Student: The target is the AcrEF/EnvCD operon repressor, a TetR-family regulator from Enterobacterales: MWLQQPSLRELIQEHLTAGLEHDPFQQLREKLIVGLQYIAKIPRQQALLKILYHKCEFNDEDAGRGVIREKMGFNPQTLREVLQACQQQGCVANNLDLDVVMIIINGAFSGIVQNWLMNMAGYDLYKQAPALVDNVLRMFMPDENITKLIHQNE

The starting minibinder is: SKEEEIKKLKAILYFILDLLIKLEFMKKKNGKNKEEIEKKMEMLEDIQDKVMEKLLEVEKEAQ

Computed backbone of the complex, before any changes:
Amino acid sequence: MWLQQPSLRELIQEHLTAGLEHDPFQQLREKLIVGLQYIAKIPRQQALLKILYHKCEFNDEDAGRGVIREKMGFNPQTLREVLQACQQQGCVANNLDLDVVMIIINGAFSGIVQNWLMNMAGYDLYKQAPALVDNVLRMFMPDENITKLIHQNE
Amino acid sequence: SKEEEIKKLKAILYFILDLLIKLEFMKKKNGKNKEEIEKKMEMLEDIQDKVMEKLLEVEKEAQ
Repeated sequence: MWLQQPSLRELIQEHLTAGLEHDPFQQLREKLIVGLQYIAKIPRQQALLKILYHKCEFNDEDAGRGVIREKMGFNPQTLREVLQACQQQGCVANNLDLDVVMIIINGAFSGIVQNWLMNMAGYDLYKQAPALVDNVLRMFMPDENITKLIHQNE
Repeated sequence: SKEEEIKKLKAILYFILDLLIKLEFMKKKNGKNKEEIEKKMEMLEDIQDKVMEKLLEVEKEAQ
């Protein structure tokens, strides 16, 4: 009941809608960075995620579509809308299947978090978050850089 | 069943985490509403703790 309060959902939706109109790729990038950094700096969230991930390892996770969707802090419909806006503005390649893009995004960031939780002394997730996000999102950018490179080497 | 309840509780925990991340992002972008956002985050954290306690209780009963 409390989680479905219209005022909270409306506040979040209005903020997300405004970002889509201005710079949806930057909004997606910053939200992913903030998500990794929030997890990296909040020990209680790290403890919670360790419990959630370890339980999944012992059980058949075939019903995990909803679980996977929620692990990365993205509602699938919201993520699709952001990706569609990125395609319309030319920041994400127009020929990509967004269902595939969403699978890759969810898998990559879920894997990043799980691997970091198993080896937290191995690297600084907070500092690495922008580089991790930029490298994942690079997979979906248009081939404009390849075209520019070809012209430069003529 | 206990397995279904566990799945529902986990889904709620992930949903709350999603909301917390969205609010953290909004807090960084909107200093005007910072205090209101922080109050909502505290409420969500309290709910998250209660749901986690219930999850651990249900998992113990399922053993």

Where do they meet?

Tutor: The binder's two helices lie across a mostly helical site. Target L8, I12, V34, Y38, L48, L49 and L52 offer hydrophobic surface, with E30, K31, K41 and R44 supplying charges. The structures and binding changes all come from a computer model, not from measurements.

Student: What happens if the binder takes L to I at position 17, E to R at 24 and M to I at 52?

Tutor: L17 packs against target Y38, Q45 and L49. E24 touches target V34 and Y38 and forms a salt bridge with K41, while M52 rests on target L48 and I51. The variant is predicted to bind far worse, and no reliable placement emerges. Arginine may repel target K41, but no mutation is isolated.

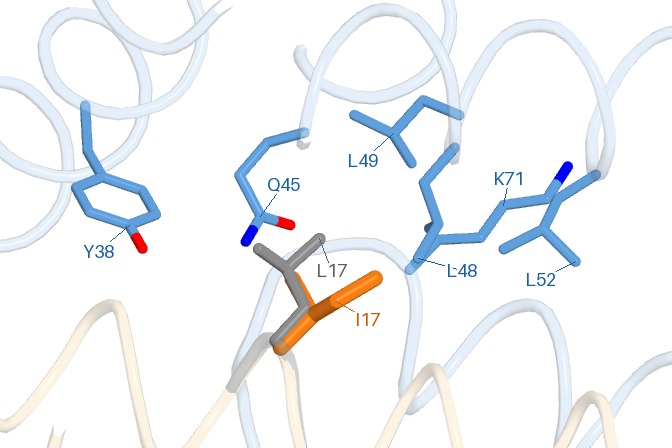
L to I at position 17, overlaid on the parent's pose near target Y38, Q45 and L49, with the old side chain gray, the new one orange and target residues blue. Here and below, any dashes link polar atoms that lie close in one sampled model; the text counts only contacts that most of the models share.

Student: And L to Y at position 17, alone?

Tutor: Replacing that leucine beside target Y38, Q45 and L49 brings a large predicted loss. Tyrosine hydrogen-bonds to target Q45 and keeps L49 but loses Y38. The spot probably suits leucine's shape better than a rigid ring.

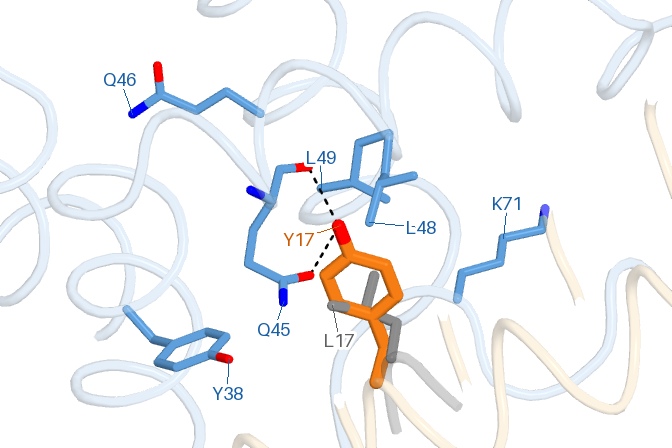
L to Y at position 17, with target Y38, Q45 and L49.

Student: What about Y to F at position 14, K to Q at 29 and K to N at 40?

Tutor: Y14 lies against target L52, V67, E70 and K71. K29 touches target H15 and pairs with E30, and K40 touches target L8. This variant is predicted to bind better and becomes the parent sequence. F14 contacts target L52, Y53 and R69, Q29 hydrogen-bonds to H15, and N40 stays on L8. Dropping the hydroxyl may suit the hydrophobic surface, though the credit could lie with any of the three.

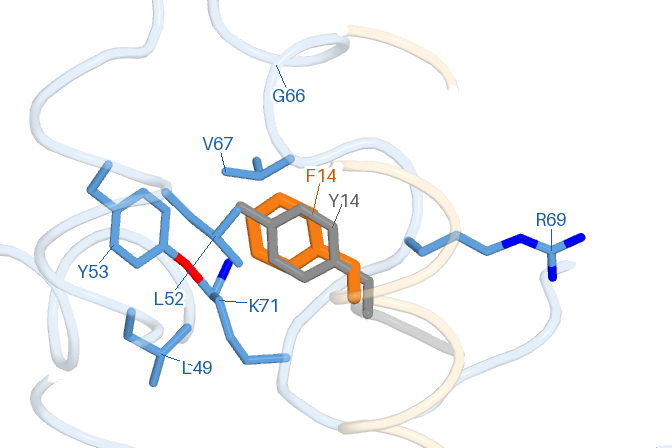
Y to F at position 14, with target L52, Y53 and R69.

Student: Suppose we make L to F at position 17, K to R at 28 and E to Q at 36.

Tutor: L17 has its usual neighbors, K28 sits near the like charge of target K41, and E36 touches target L11. The combination is predicted to diminish binding. F17 adds target I39, R28 reaches target V34 and Q37, and Q36 only grazes target S7. Binder I21 loses target Y38, so the ring may be crowding its neighbors.

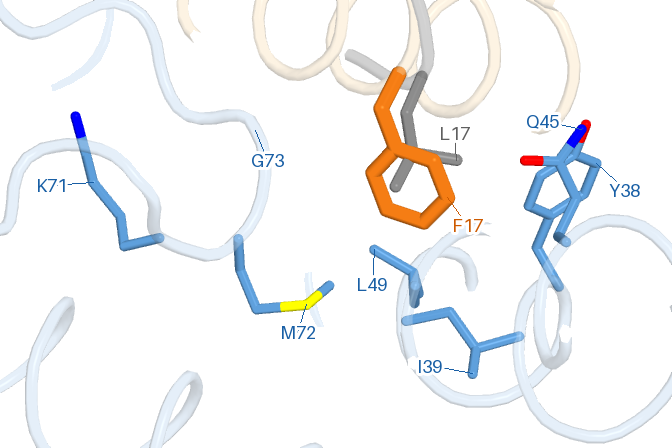
L to F at position 17, with target Y38, I39, Q45 and L49.

Student: How about M to R at position 43, I to T at 47 and L to A at 55?

Tutor: M43 and I47 lean on target W2, and L55 brushes target L52. Predicted binding is about the same, so the parent sequence stays. R43 still touches target W2, T47 hydrogen-bonds to it, and A55 has no lasting contact. These positions seem peripheral.

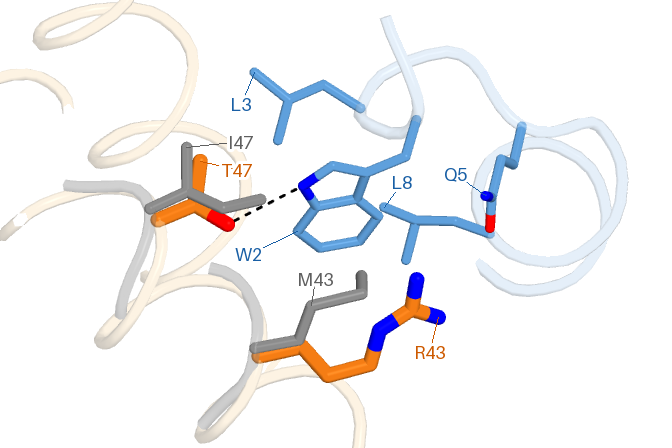
M to R at position 43 and I to T at 47, with target W2 and L3.

Student: What does F to E at position 15 do?

Tutor: F15 covers target W2 and L3. Predicted binding hardly changes. Glutamate only skims target L3, and binder L19 and M43 lose W2, suggesting that this end of the target contributes little.

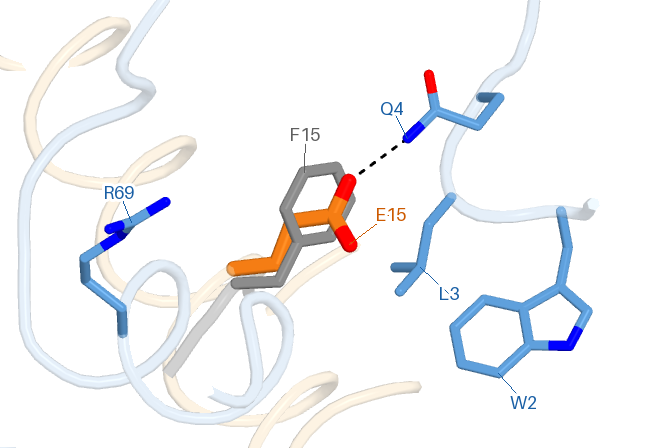
F to E at position 15, with target W2 and L3.

Student: Take L to W at position 17, K to Q at 22 and Q to Y at 29.

Tutor: L17 sits by target Y38, Q45 and L49, K22 presses against the like-charged target K31, and Q29 hydrogen-bonds to target H15. The result is a predicted loss. W17 trades target Y38 for L48 and L52, Q22 hydrogen-bonds to K31, and Y29 scarcely reaches E30. Either new ring could be responsible.

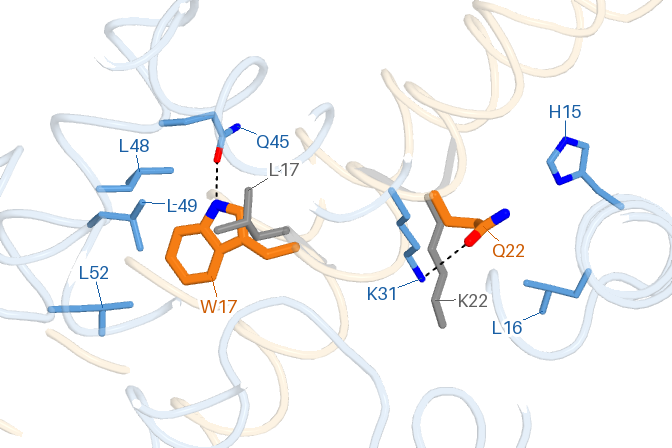
L to W at position 17 and K to Q at 22, with target K31, Q45, L48, L49 and L52.

Student: And L to F at position 19, E to A at 45 and L to V at 56?

Tutor: L19 touches target W2, E45 packs against target R44 with a backbone hydrogen bond, and L56 grazes target I51. The variant is predicted to bind worse. F19 finds target L3, L8 and I12, A45 keeps only the backbone bond, and V56 makes no steady contact. Binder Q48 also loses its bond to target R44, so thinner contact there may matter.

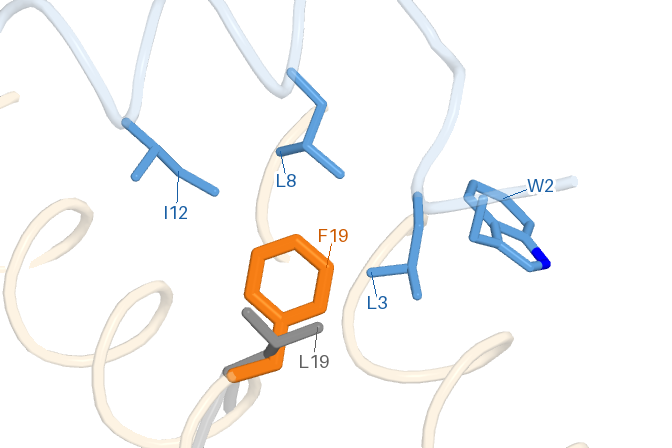
L to F at position 19, with target W2, L3, L8 and I12.

Student: What about D to N at position 18?

Tutor: In the parent sequence, D18 lightly touches target G73 and F74. Predicted binding is essentially unchanged. Asparagine stays loosely beside the same loop, so the charge appears dispensable in this background.

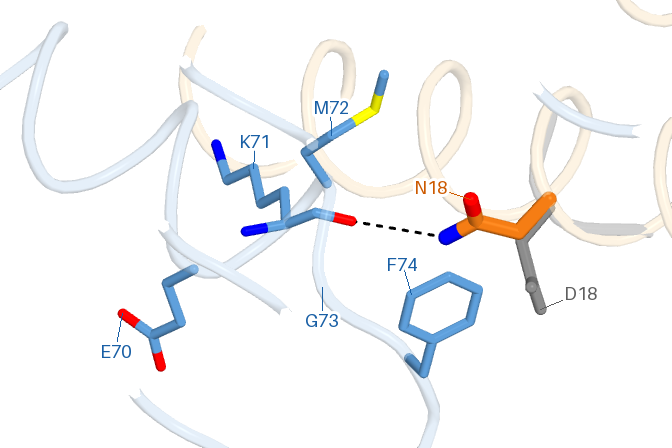
D to N at position 18, with target K71, M72, G73 and F74.

Student: How does L to W at position 13 fare?

Tutor: L13 rests on target L52. The mutation is predicted to diminish binding. Tryptophan spreads over target L48, L49 and L52, while binder L17 loses target Q45 and L49. The larger side chain may simply take its neighbor's place.

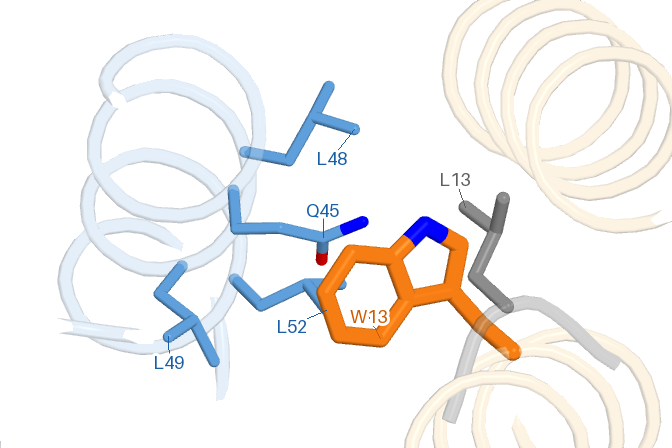
L to W at position 13, with target Q45, L48, L49 and L52.

Student: And K to Q at position 22 by itself?

Tutor: K22 holds its positive charge against target K31. The mutation gives a predicted gain and enters the parent sequence. Glutamine touches target I12 and hydrogen-bonds to K31, plausibly turning repulsion into attraction. In the earlier combination, its companions presumably outweighed that benefit.

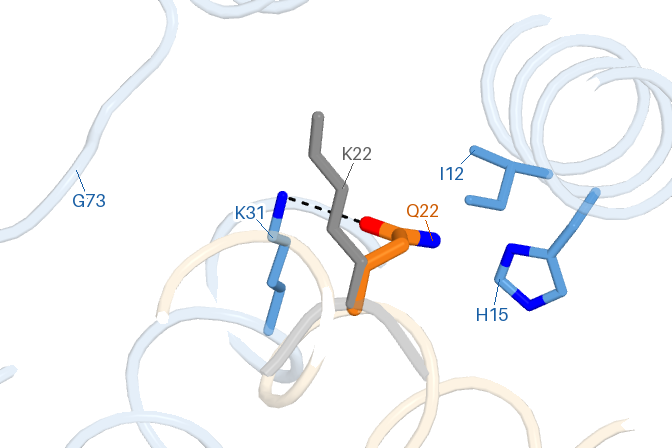
K to Q at position 22, with target I12, H15 and K31.

Student: Consider I to L at position 21, K to M at 28 and Q to F at 29.

Tutor: I21 packs against target G35 and Y38, K28 is near target K41, and Q29 now hydrogen-bonds to target H15, Q27 and E30. This variant is predicted to bind worse. L21 adds target F109, M28 touches V34, and F29 lies on E30 and V34. Phenylalanine cannot replace the lost hydrogen bonds, a possible cause, though binder L17 also loses target Y38.

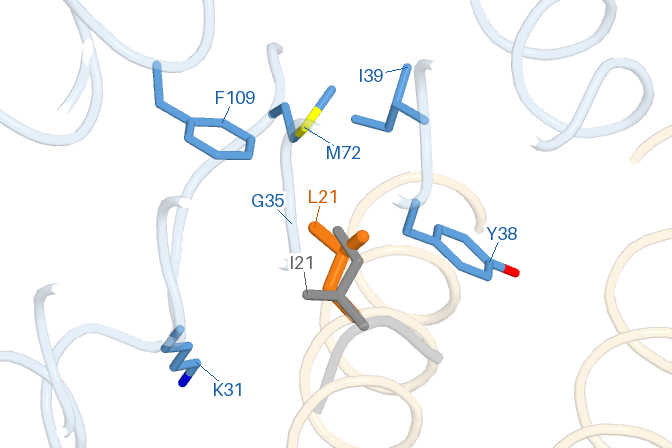
I to L at position 21, with target G35, Y38 and F109.

Student: What about L to P at position 17, L to P at 44 and L to E at 56?

Tutor: L17 meets target Y38, Q45 and L49, L44 meets target W2, and L56 meets target I51. The predicted loss is large. P17 touches only target L48, and the other two make no stable contact. Proline lacks the backbone hydrogen a helix needs, so both binder helices may be distorted.

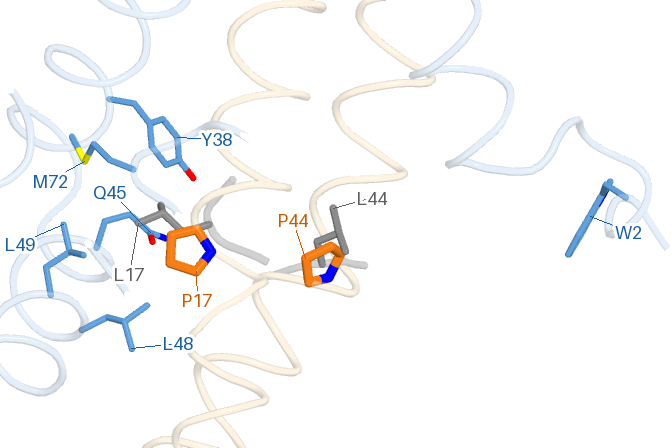
L to P at positions 17 and 44, with target W2, Y38, Q45, L48 and L49.

Student: And I to G at position 21?

Tutor: I21 fills the space over target G35 and Y38. Removing its side chain is predicted to diminish binding. Glycine only brushes target V34 and Y38, probably leaving a gap and loosening the helix.

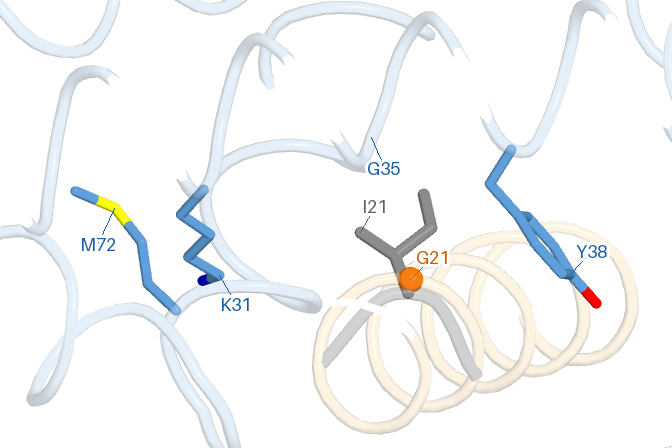
I to G at position 21, with target K31, G35 and Y38.

Student: Suppose we make D to L at position 18, I to E at 47 and L to I at 56.

Tutor: D18 grazes target K31 and G73, I47 touches target W2, and L56 touches target I51. The variant is predicted to bind much worse, with no dependable bound structure. Since asparagine is tolerated at binder position 18, losing polarity there might matter, but there are no new contacts to test that idea.

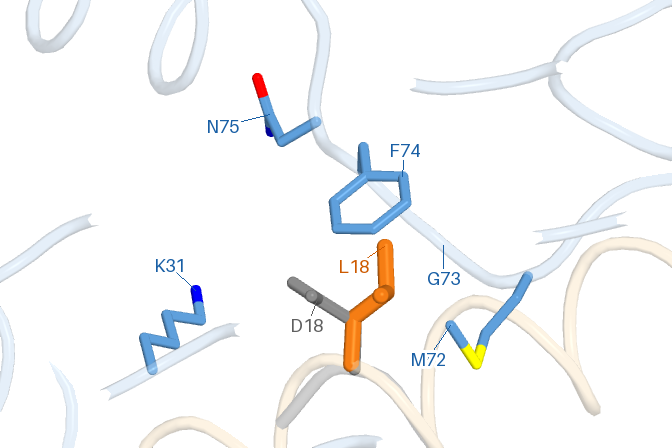
D to L at position 18, overlaid on the parent's pose near target K31, G73 and F74.

Student: How about F to R at position 14, L to F at 17 and F to L at 25?

Tutor: F14 spans target L52, Y53 and R69 through M72. L17 sits by target Y38, Q45 and L49, and F25 covers target H15, Q27, E30, K31 and V34. Together they give a predicted loss. R14 barely reaches target L52, F17 again adds I39, and L25 keeps all but Q27. The lost packing at binder position 14 and the ring at 17 are both suspects.

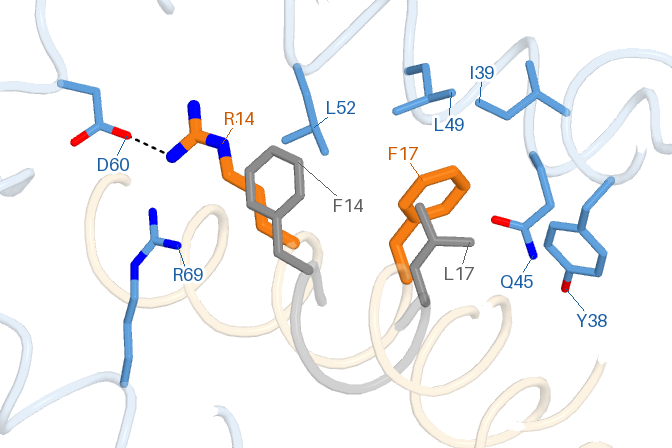
F to R at position 14 and L to F at 17, with target Y38, I39, L49 and L52.

Student: What about L to W at position 13, F to Y at 14 and L to F at 44?

Tutor: L13 and F14 share target L52, and L44 touches target W2. Predicted binding stays about level, and the parent sequence is kept. W13 again covers target L48, L49 and L52 at binder L17's expense. Y14 holds target L52 and E70 through M72, and F44 reaches target L8. Something apparently offsets the tryptophan's cost, but the contacts don't establish what.

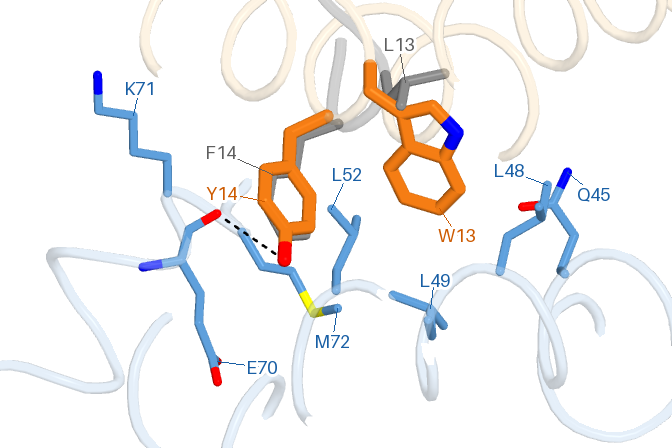
F to Y at position 14 and L to W at 13, with target L48, L49, L52 and K71.

Student: And F to L at position 25, E to I at 45 and E to M at 59?

Tutor: F25 covers target H15, Q27, E30, K31 and V34. E45 just touches target Y38 and R44, and E59 has no steady partner. The combination is predicted to boost binding and is carried forward. L25 keeps target E30, K31 and V34, I45 packs against R44, and M59 grazes I51 and H54. Elsewhere, binder I21 gains target K31, and binder K10 bonds to target H54's backbone. The helices may seat more snugly, though no single mutation can be credited.

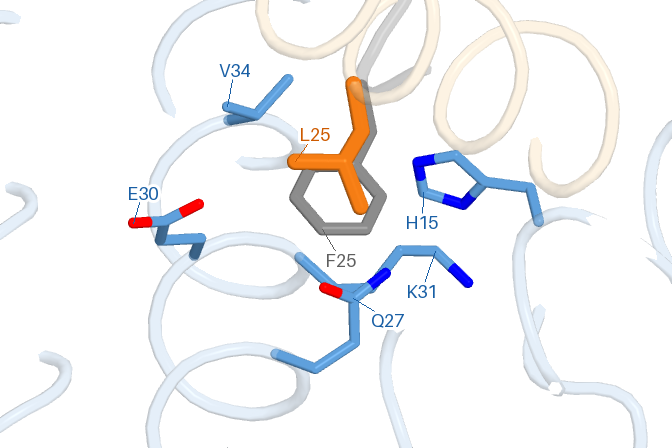
F to L at position 25, with target E30, K31 and V34.

Student: Which design is best overall?

Tutor: That last variant, which is predicted to bind far better than the start: SKEEEIKKLKAILFFILDLLIQLELMKKQNGKNKEEIEKNMEMLIDIQDKVMEKLLEVMKEAQ

It carries Y to F at position 14, K to Q at 22, F to L at 25, K to Q at 29, K to N at 40, E to I at 45 and E to M at 59.

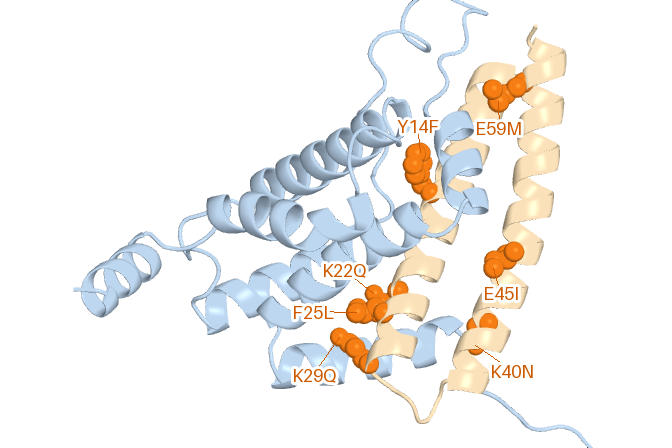
The final complex, with the target pale blue, the binder pale orange and side chains that differ from the start as orange spheres.

Student: So what does this target want from a binder?

Tutor: The predictions favor a first helix with well-fitted hydrophobic side chains: L13 and an aromatic residue at 14 against target L52, L17 against target Y38, Q45 and L49, I21 over target G35, and L25 beside target V34. Every variant replacing L17 is predicted to bind worse, although only tyrosine is tested alone.

Around that core, they favor neutral glutamine at binder position 22, facing target K31. Less directly, they support glutamine at 29 near target H15 and E30, glutamate at 24 opposite target K41, and a polar residue at 18. The second helix adds I45 and D49 at target R44 and M52 at target L48, while contacts with target W2 and L3 look expendable.

They argue against rings at binder position 17, tryptophan alone at 13, glycine at 21, positive charge facing the target's lysines, and proline within the helices.